The starting design is an 85-residue, three-helix minibinder modelled against a cupin domain-containing protein from Bacteroidota, lying mostly across its strands.

Target: MSKFLKNLCSQERNISLNSQFKITTLLFLCLMGCKNKTTIPDPLQAGWNNQSVCVVVEDNPKIRVLKCTFPPGVGHERHYHAAHFGYTIKGSKFRIKDTTGTREIDVPTGTEFYNEGIEWHEVLNIGDSIAEFLIIEPKTNSDK

Starting design: GQQQQQQNKSLEKILKMMMAAKKIMEAIEEIIKDPANNNLSPETFELLKEFLEKLKKYYRRLKRLAGKKASSKGDKKILEIMAAF

Predicted starting complex, target first:
């Protein structure tokens, strides 16, 4: 219960036995509320300083294609990715923050990548050039 | 041992990436096959065609990587970018 529920906002609710019934009901509602409160936006919904950084290139029953653009000093605030294929149209240097910490990497122009999903990350263009990415999300159920 | 187990995990990741790339190529091919029925603008049609060629190149690179050890600086950079994006 302790470590598993830390990410579900229930670890900090240390409650006496006498109120456990009401707190169990409240914990269930809190878990639903924490899930709703911690619903992380997708790449299109998330932006930078209240501005979108991605535009829809294609959206049909089979795929969604986004083009995401990051001038120097612009990033993408915390967001998740479902399974996706990516292409670096124009590269730059990026600072990446995720569950494992923060790191800086050079992302070369023309790099292709695939990821089965990202729970969340935040990225920042710390280089001197505009970065652009193409992100392709399949809409069919992924085979794992 | 551990060394063989780590090599098997790396190959498994590459094979999964190849399957995902192939699924995406097939989805794009299906869409561009019938652009009128899929309401593709001429710009979107050309973009998807160009991207499909890049996916084919990516697939061939993964196939080469699956056939040998990931030992070059280029191979390490690919793995680093995959972990970040």
């Amino acid at each position: 219960m302790s470590k598993f529920l830390k990410n579900l906002c229930s670890q900090e609710r240390n409650i006496s036995l006498n109120s456990q019934f009401k707190i169990t009901t409240l914990l269930f509602l809190c878990l639903m509320g924490c899930k709703n409160k911690t619903t992380i936006p997708d790449p299109l919904q998330a932006g930078w300083n209240n501005q979108s950084v991605c535009v829809v290139v294609e959206d049909n029953p089979k795929i969604r294609v986004l083009k995401c653009t990051f001038p120097p000093g612009v990033g993408h605030e915390r967001h998740y990715h479902a399974a996706h294929f990516g292409y670096t149209i124009k590269g730059s240097k990026f600072r990446i923050k995720d569950t494992t910490g923060t790191r800086e990497i050079d992302v070369p122009t023309g790099t292709e990548f695939y990821n089965e999903g990202i729970e969340w990350h935040e990225v920042l263009n710390i280089g001197d050039s505009i970065a652009e990415f193409l992100i392709i999300e399949p809409k069919t159920n992924s085979d794992k | 041992g551990q060394q063989q187990q780590q090599q098997n995990k790396s190959l498994e990741k590459i094979l999964k990436m190849m399957m995902a790339a192939k699924k995406i190529m097939e989805a794009i091919e299906e869409i561009i096959k019938d652009p009128a029925n899929n309401n593709l603008s001429p710009e979107t049609f050309e973009l998807l065609k160009e991207f499909l060629e890049k996916l084919k190149k990516y697939y061939r690179r993964l196939k080469r990587l699956a056939g040998k050890k990931a030992s070059s600086k280029g191979d390490k950079k690919i793995l680093e970018i995959m972990a970040a994006f």

On binder helix 1, M17 and A20 rest on target Y114, I24 on target F85 and I136, and A27 and I31 on target I63. Binder K16 and E30 form salt bridges with target E116 and K62. From helix 2, binder F51, L55 and Y58 gather around target F85, while K54 lies against target Y87. All structures and binding outcomes here are computed, not measured. Each round edits the running best, initially this design.

Round 1. Do I31Y and F51H undermine what the running best does well?

Result: Yes, predicted binding weakens. Binder F51 sat against target F85, Y87 and I136, and I31 against target I63. The variant has no reliable pose, but polar histidine and bulky tyrosine may suit these greasy spots poorly.

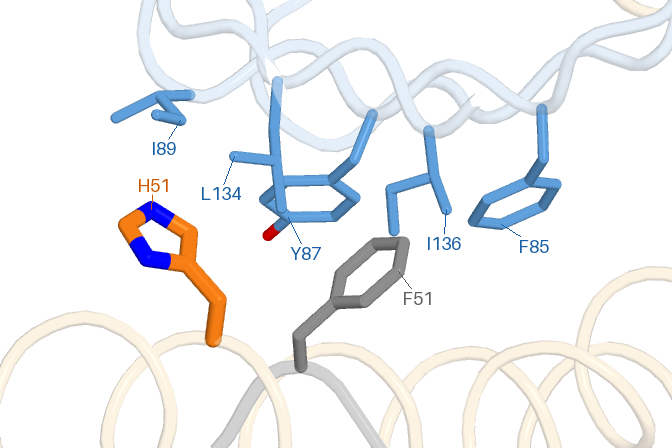
F51H near target F85, Y87 and I136, with the old side chain gray, the new one orange and target residues blue. Here and below, any dashes link polar atoms that lie close in one sampled model; a bond that most other predictions lack is treated as absent in the text.

Round 2. Is the E30Q, I31F, L55M variant better, worse or the same?

Result: Worse, by prediction, and its placement is uncertain. The edits remove the charge facing target K62, put another ring beside target I63 and alter a contact with target F85. Any could be responsible.

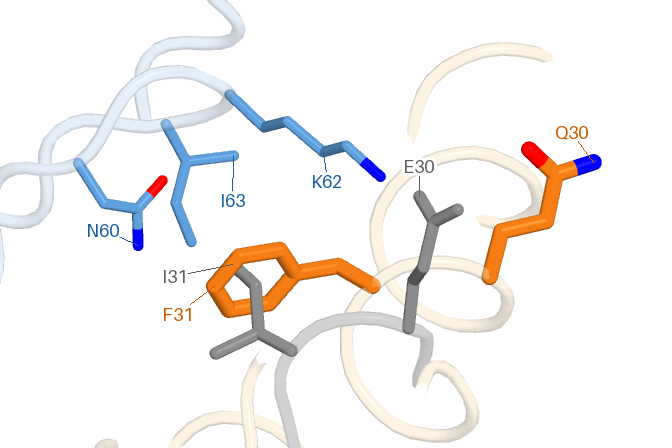
I31F and E30Q beside target N60, K62 and I63.

Round 3. Is the E30A, L40F, L55G variant predicted to bind more strongly?

Result: No, it appears to bind more weakly, with no dependable pose. Alanine cannot pair with target K62, and glycine may loosen helix 2 over target F85. Binder loop residue L40 only grazed target E58.

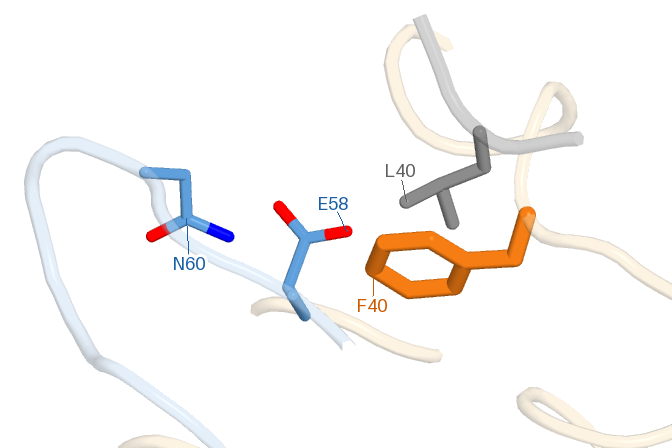
L40F near target E58 and N60.

Round 4. What is the expected binding outcome of K33D, T44V and L55A?

Result: Probably unchanged binding. Binder V44 settles against target V57, which threonine only brushed, and A55 still reaches target F85, so leucine seems dispensable. Binder position 33 has no lasting contact either way.

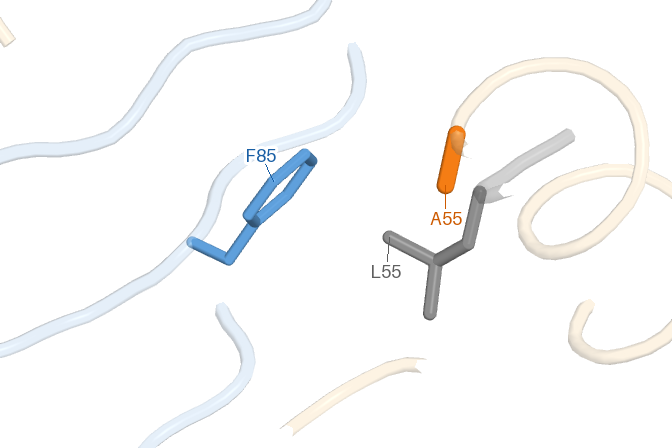
L55A beside target F85.

Round 5. Is the F51L, K54M variant a stronger binder?

Result: No, it is predicted to be equivalent. Binder L51 keeps target I136 but trades F85 and Y87 for L134, while M54 lies on target Y87 as lysine did. New contacts, binder R61 with target E112 and binder M82 with target F113, bring no net gain.

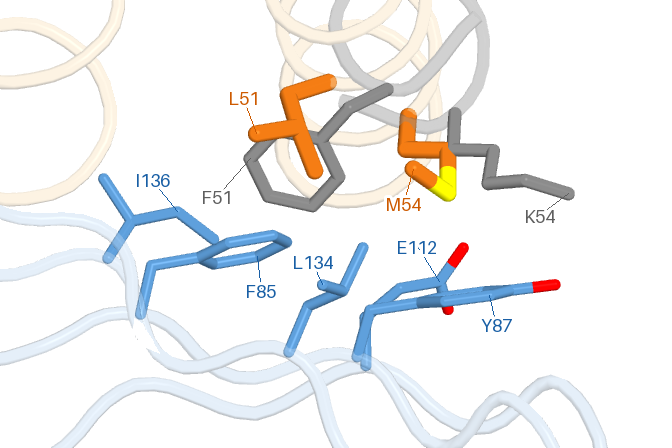
F51L and K54M among target F85, Y87, E112, L134 and I136.

Round 6. Do K16G and Y58W undermine the running best?

Result: No, the variant keeps pace in the prediction. The salt bridge to target E116 disappears, while binder W58 keeps target F85 and adds E112. The bridge may matter little, or added packing may offset its loss.

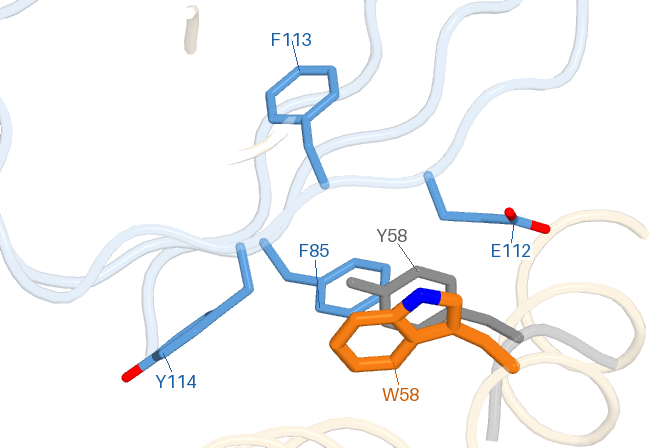
Y58W with target F85, E112, F113 and Y114.

Round 7. Do L55F and A84Y make binding better, worse or the same?

Result: The same, as computed. Binder F55 takes over leucine's contact with target F85, which gains binder A20 as a neighbour but loses F51. On helix 3, neither residue at position 84 holds a target contact.

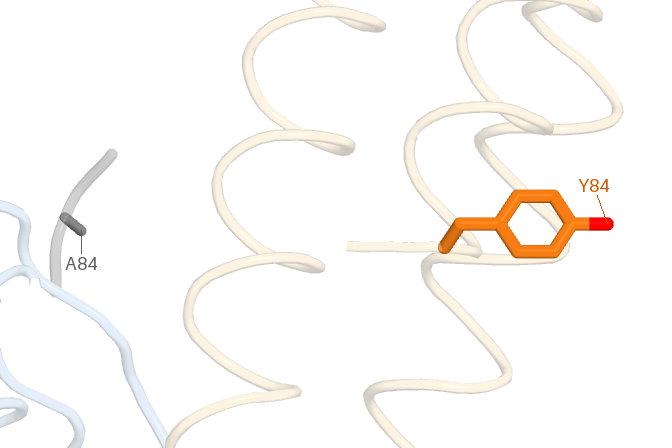
A84Y, with the old binder laid onto the new pose and no target residue near enough to draw.

Round 8. Is the E30N, L55N variant predicted to bind more strongly?

Result: No, it appears comparable. Binder N30 only skims target K62, and N55 leaves target F85 for packing and a backbone hydrogen bond with target E112. Losing the K62 salt bridge is therefore tolerable here.

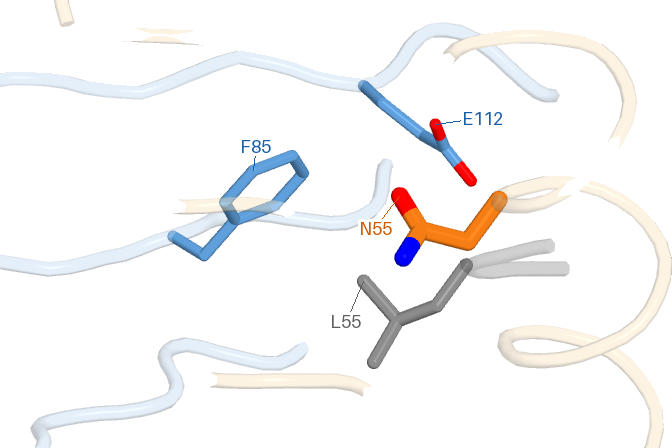
L55N near target F85 and E112.

Round 9. What is the expected outcome of A20K, I28K and L55F?

Result: Probably diminished binding, with no trustworthy pose. L55F was tolerated in round 7, so suspicion falls on the lysines. They bring long, charged chains to helix 1, where alanine met target Y114 and isoleucine grazed target I63.

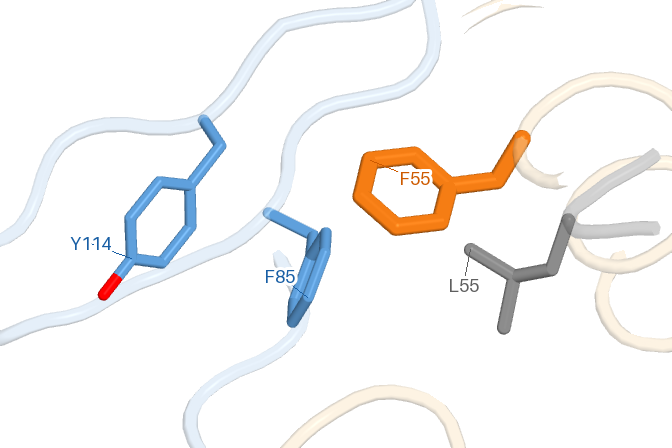
L55F near target F85 and Y114.

Round 10. Do K23S, I24Y and T44M make a stronger binder?

Result: No, a weaker one is predicted, and its pose is unresolved. Binder K23 and T44 made only glancing contacts, whereas I24 nestled against target F85 and I136. Tyrosine may crowd that spot.

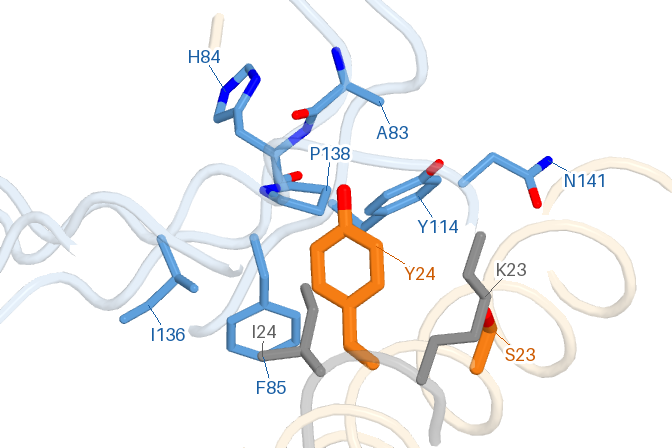
I24Y and K23S near target F85, I136, P138 and N141.

Round 11. Do I24R, I28L and A84K undermine the running best?

Result: Yes, predicted binding falls, and no convincing pose emerges. Binder positions 28 and 84 had little or no contact. Arginine at 24 is the likeliest cause, since it would put a charge against nonpolar target F85 and I136.

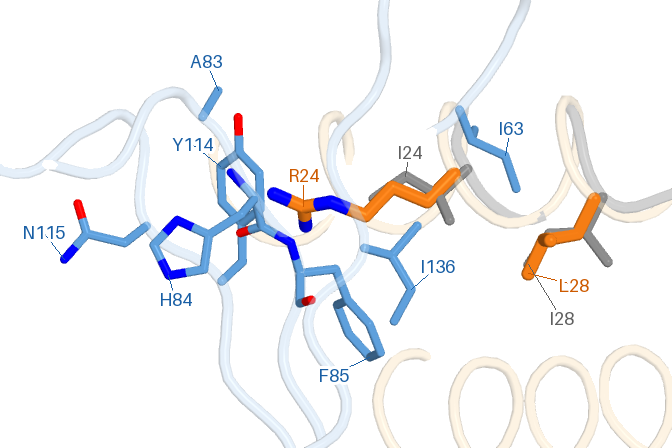
I24R and I28L laid onto the earlier design's pose, near target I63, F85 and I136.

Round 12. Is the A27I, T44I, L55A variant better, worse or the same?

Result: Better, by prediction, and it becomes the running best. Binder I27 offers target I63 more hydrocarbon than alanine did, and I44 packs against target V57, which threonine hardly reached. Binder A55 leaves target F85 and just brushes E112. The isoleucines plausibly fill space along the strands, though neither is tested alone.

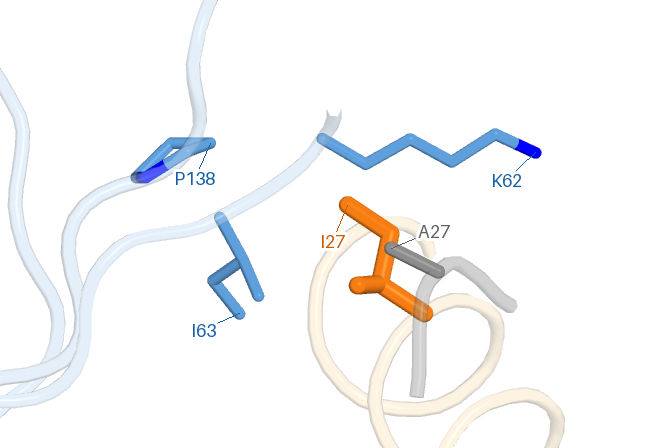
A27I beside target K62, I63 and P138.

Round 13. Is the N37Q, L40M, K54M variant predicted to bind more strongly?

Result: No, it appears weaker, with an uncertain pose. Binder N37 had no stable contact, L40 leaned on target E58, and K54 hydrogen-bonded to target Y87. Methionine cannot replace that bond, although round 5 tolerated K54M in an earlier design.

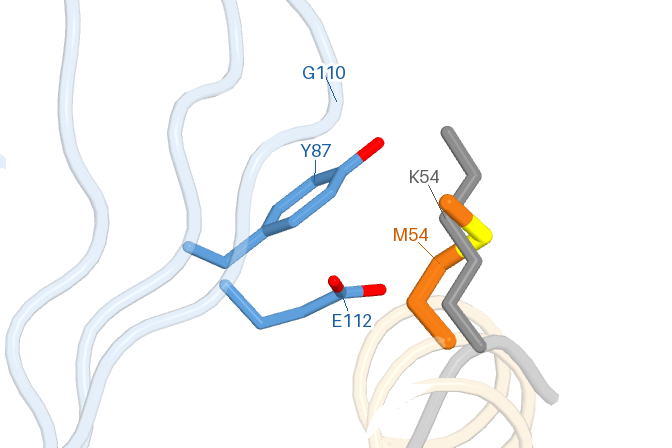
K54M near target Y87, G110 and E112.

Round 14. What is the expected outcome of A20L, L48P and E50I?

Result: Probably greatly diminished binding, with no credible pose. Binder L48 scarcely met target L134, but proline there could break helix 2. Isoleucine also forfeits the hydrogen bond from binder E50 to target Y87, and leucine at 20 may crowd target Y114.

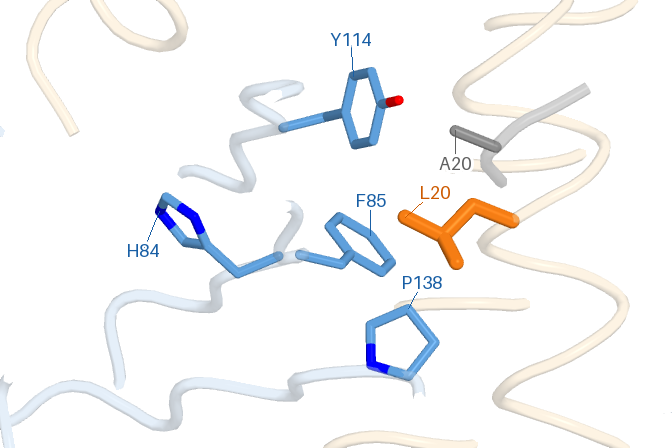
A20L near target H84, F85, Y114 and P138.

Round 15. Is the K33N, K57R, M82S variant a stronger binder?

Result: Yes, it is predicted to be far stronger and becomes the running best. Where lysine had no steady partner, binder R57 forms a salt bridge with target E112 and a hydrogen bond to the target G110 backbone. Binder M82 only grazed target Y114, but S82 packs against target F113 and makes backbone-involving hydrogen bonds with target Y114 and N115.

Binder N33 stays out of contact, while F51 and K54 gain packing. Arginine's broad charged tip and serine's small size may together let helices 2 and 3 settle against this strand.

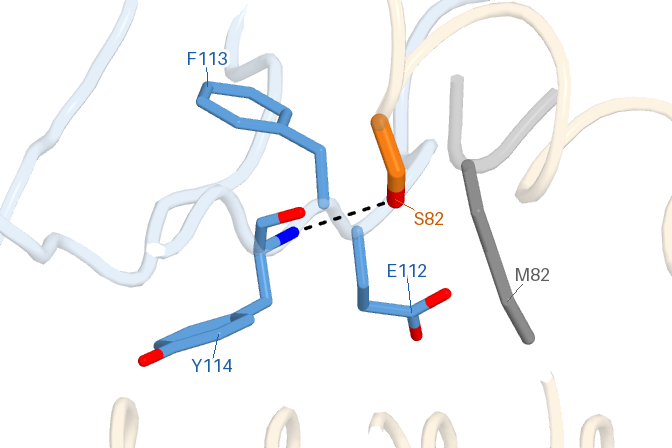
M82S beside target E112, F113 and Y114.

Round 16. Do N38Y and F51L undermine the running best?

Result: No, they build on it in the prediction, and both are carried forward. Binder Y38 lays its ring against target N60, P61 and K62, where asparagine made no lasting contact. Binder L51 retains only target L134 and I136 from phenylalanine's wider patch, and E50 lets go of target Y87. F51L brought no gain in round 5, so tyrosine is the likelier contributor.

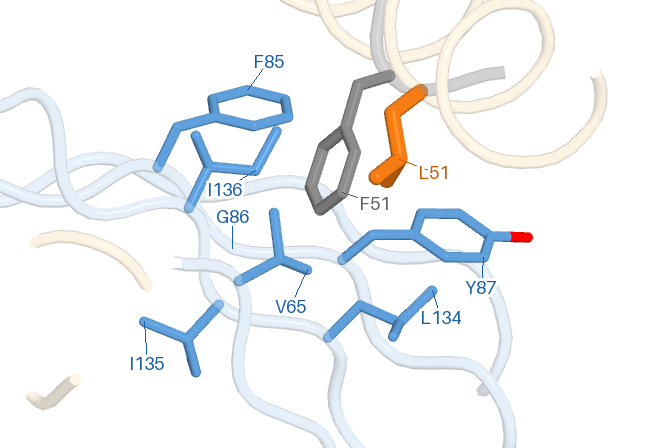
F51L among target V65, F85, Y87, L134 and I136.

Round 17. Is the A20G, K54H, Y58F variant better, worse or the same?

Result: The same, as modelled. Binder G20 nearly loses target Y114, though M17 picks it up. Binder H54 keeps target Y87 and exchanges F85 for a hydrogen bond with E112. Binder F58 preserves tyrosine's packing without its hydrogen bond to the target Y114 backbone, suggesting the ring matters most.

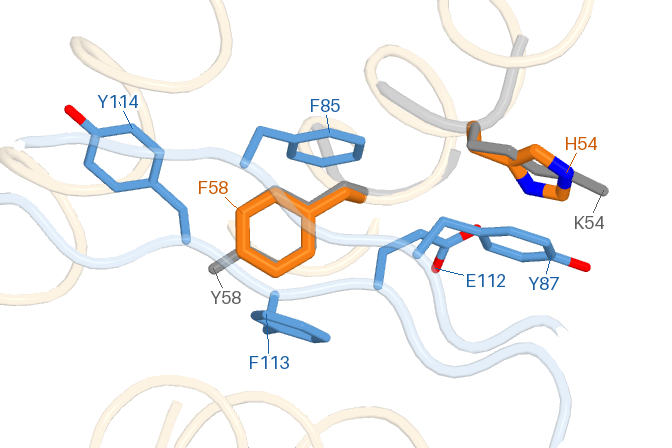
Y58F and K54H with target F85, Y87, E112, F113 and Y114.

Round 18. Is the I31L, K54H variant predicted to bind more strongly?

Result: No, it appears comparable. Binder L31 covers target K62 and I63 as isoleucine did, and H54 again bonds to target E112. Binder Y38 slips off target N60 and P61, while A84 gains target I96.

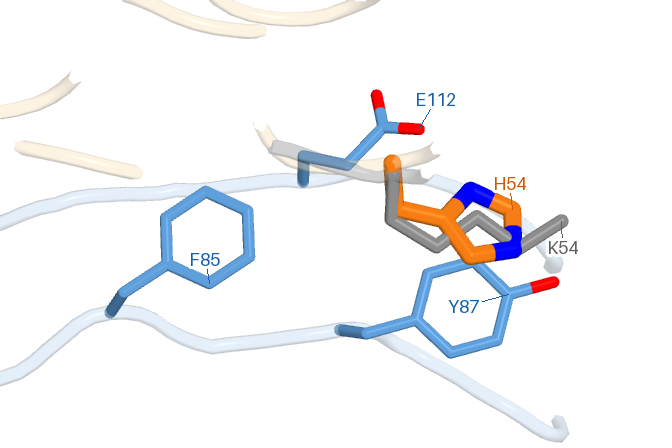
K54H near target F85, Y87 and E112.

Round 19. What is the expected outcome of A20G, I31L and Y58F?

Result: Probably unchanged binding. Binder G20 loosens from target Y114, L31 keeps target K62 and I63, and F58 keeps its packing but loses the hydrogen bond. Binder Y38 again releases target N60 and P61 without net cost, so those particular contacts seem inessential.

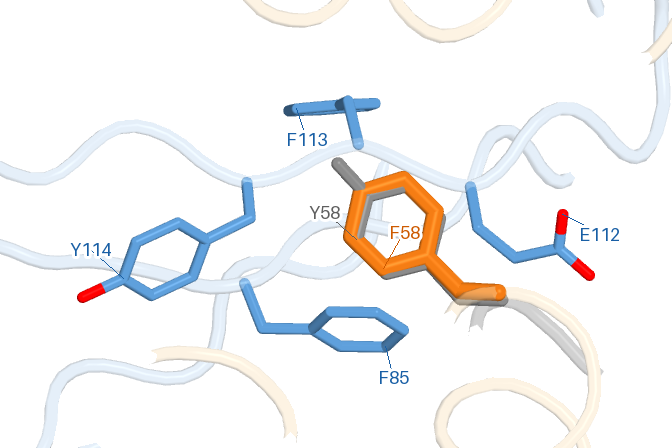
Y58F with target F85, E112, F113 and Y114.

The overall best is the round 16 design, carrying A27I, K33N, N38Y, T44I, F51L, L55A, K57R and M82S. It is predicted to bind far better than the start, with a confidently modelled interface.

Final design: GQQQQQQNKSLEKILKMMMAAKKIMEIIEEIINDPANYNLSPEIFELLKELLEKAKRYYRRLKRLAGKKASSKGDKKILEISAAF

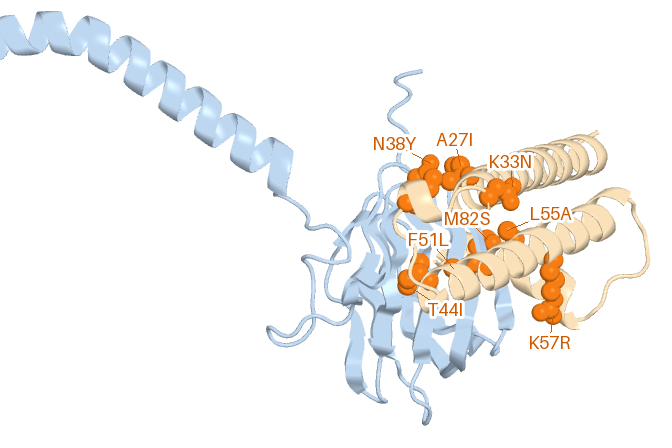
The final complex, with the target pale blue, the binder pale orange and side chains that differ from the start as orange spheres.

The predictions favor nonpolar packing across this target's strands: isoleucine at binder 24 against target F85, isoleucine or leucine at 31 against target I63, and leucine or phenylalanine at 51 against target L134 and I136. Isoleucines at binder 27 and 44 and tyrosine at 38 accompany gains around target V57 to I63.

Along target E112 to N115, they favor arginine at binder 57, an aromatic ring at 58 and serine at 82, with R61 adding a second salt bridge to target E112. Binder I81 and the binder's own terminal F85 supply further nonpolar packing around target V107 and F113, though neither is varied. Binder position 55 tolerates several sizes.

The predictions disfavor large residues at binder 20, tyrosine or arginine at 24, aromatic rings at 31 and proline within helix 2. Each appears only alongside other edits, so these cautions remain inferences.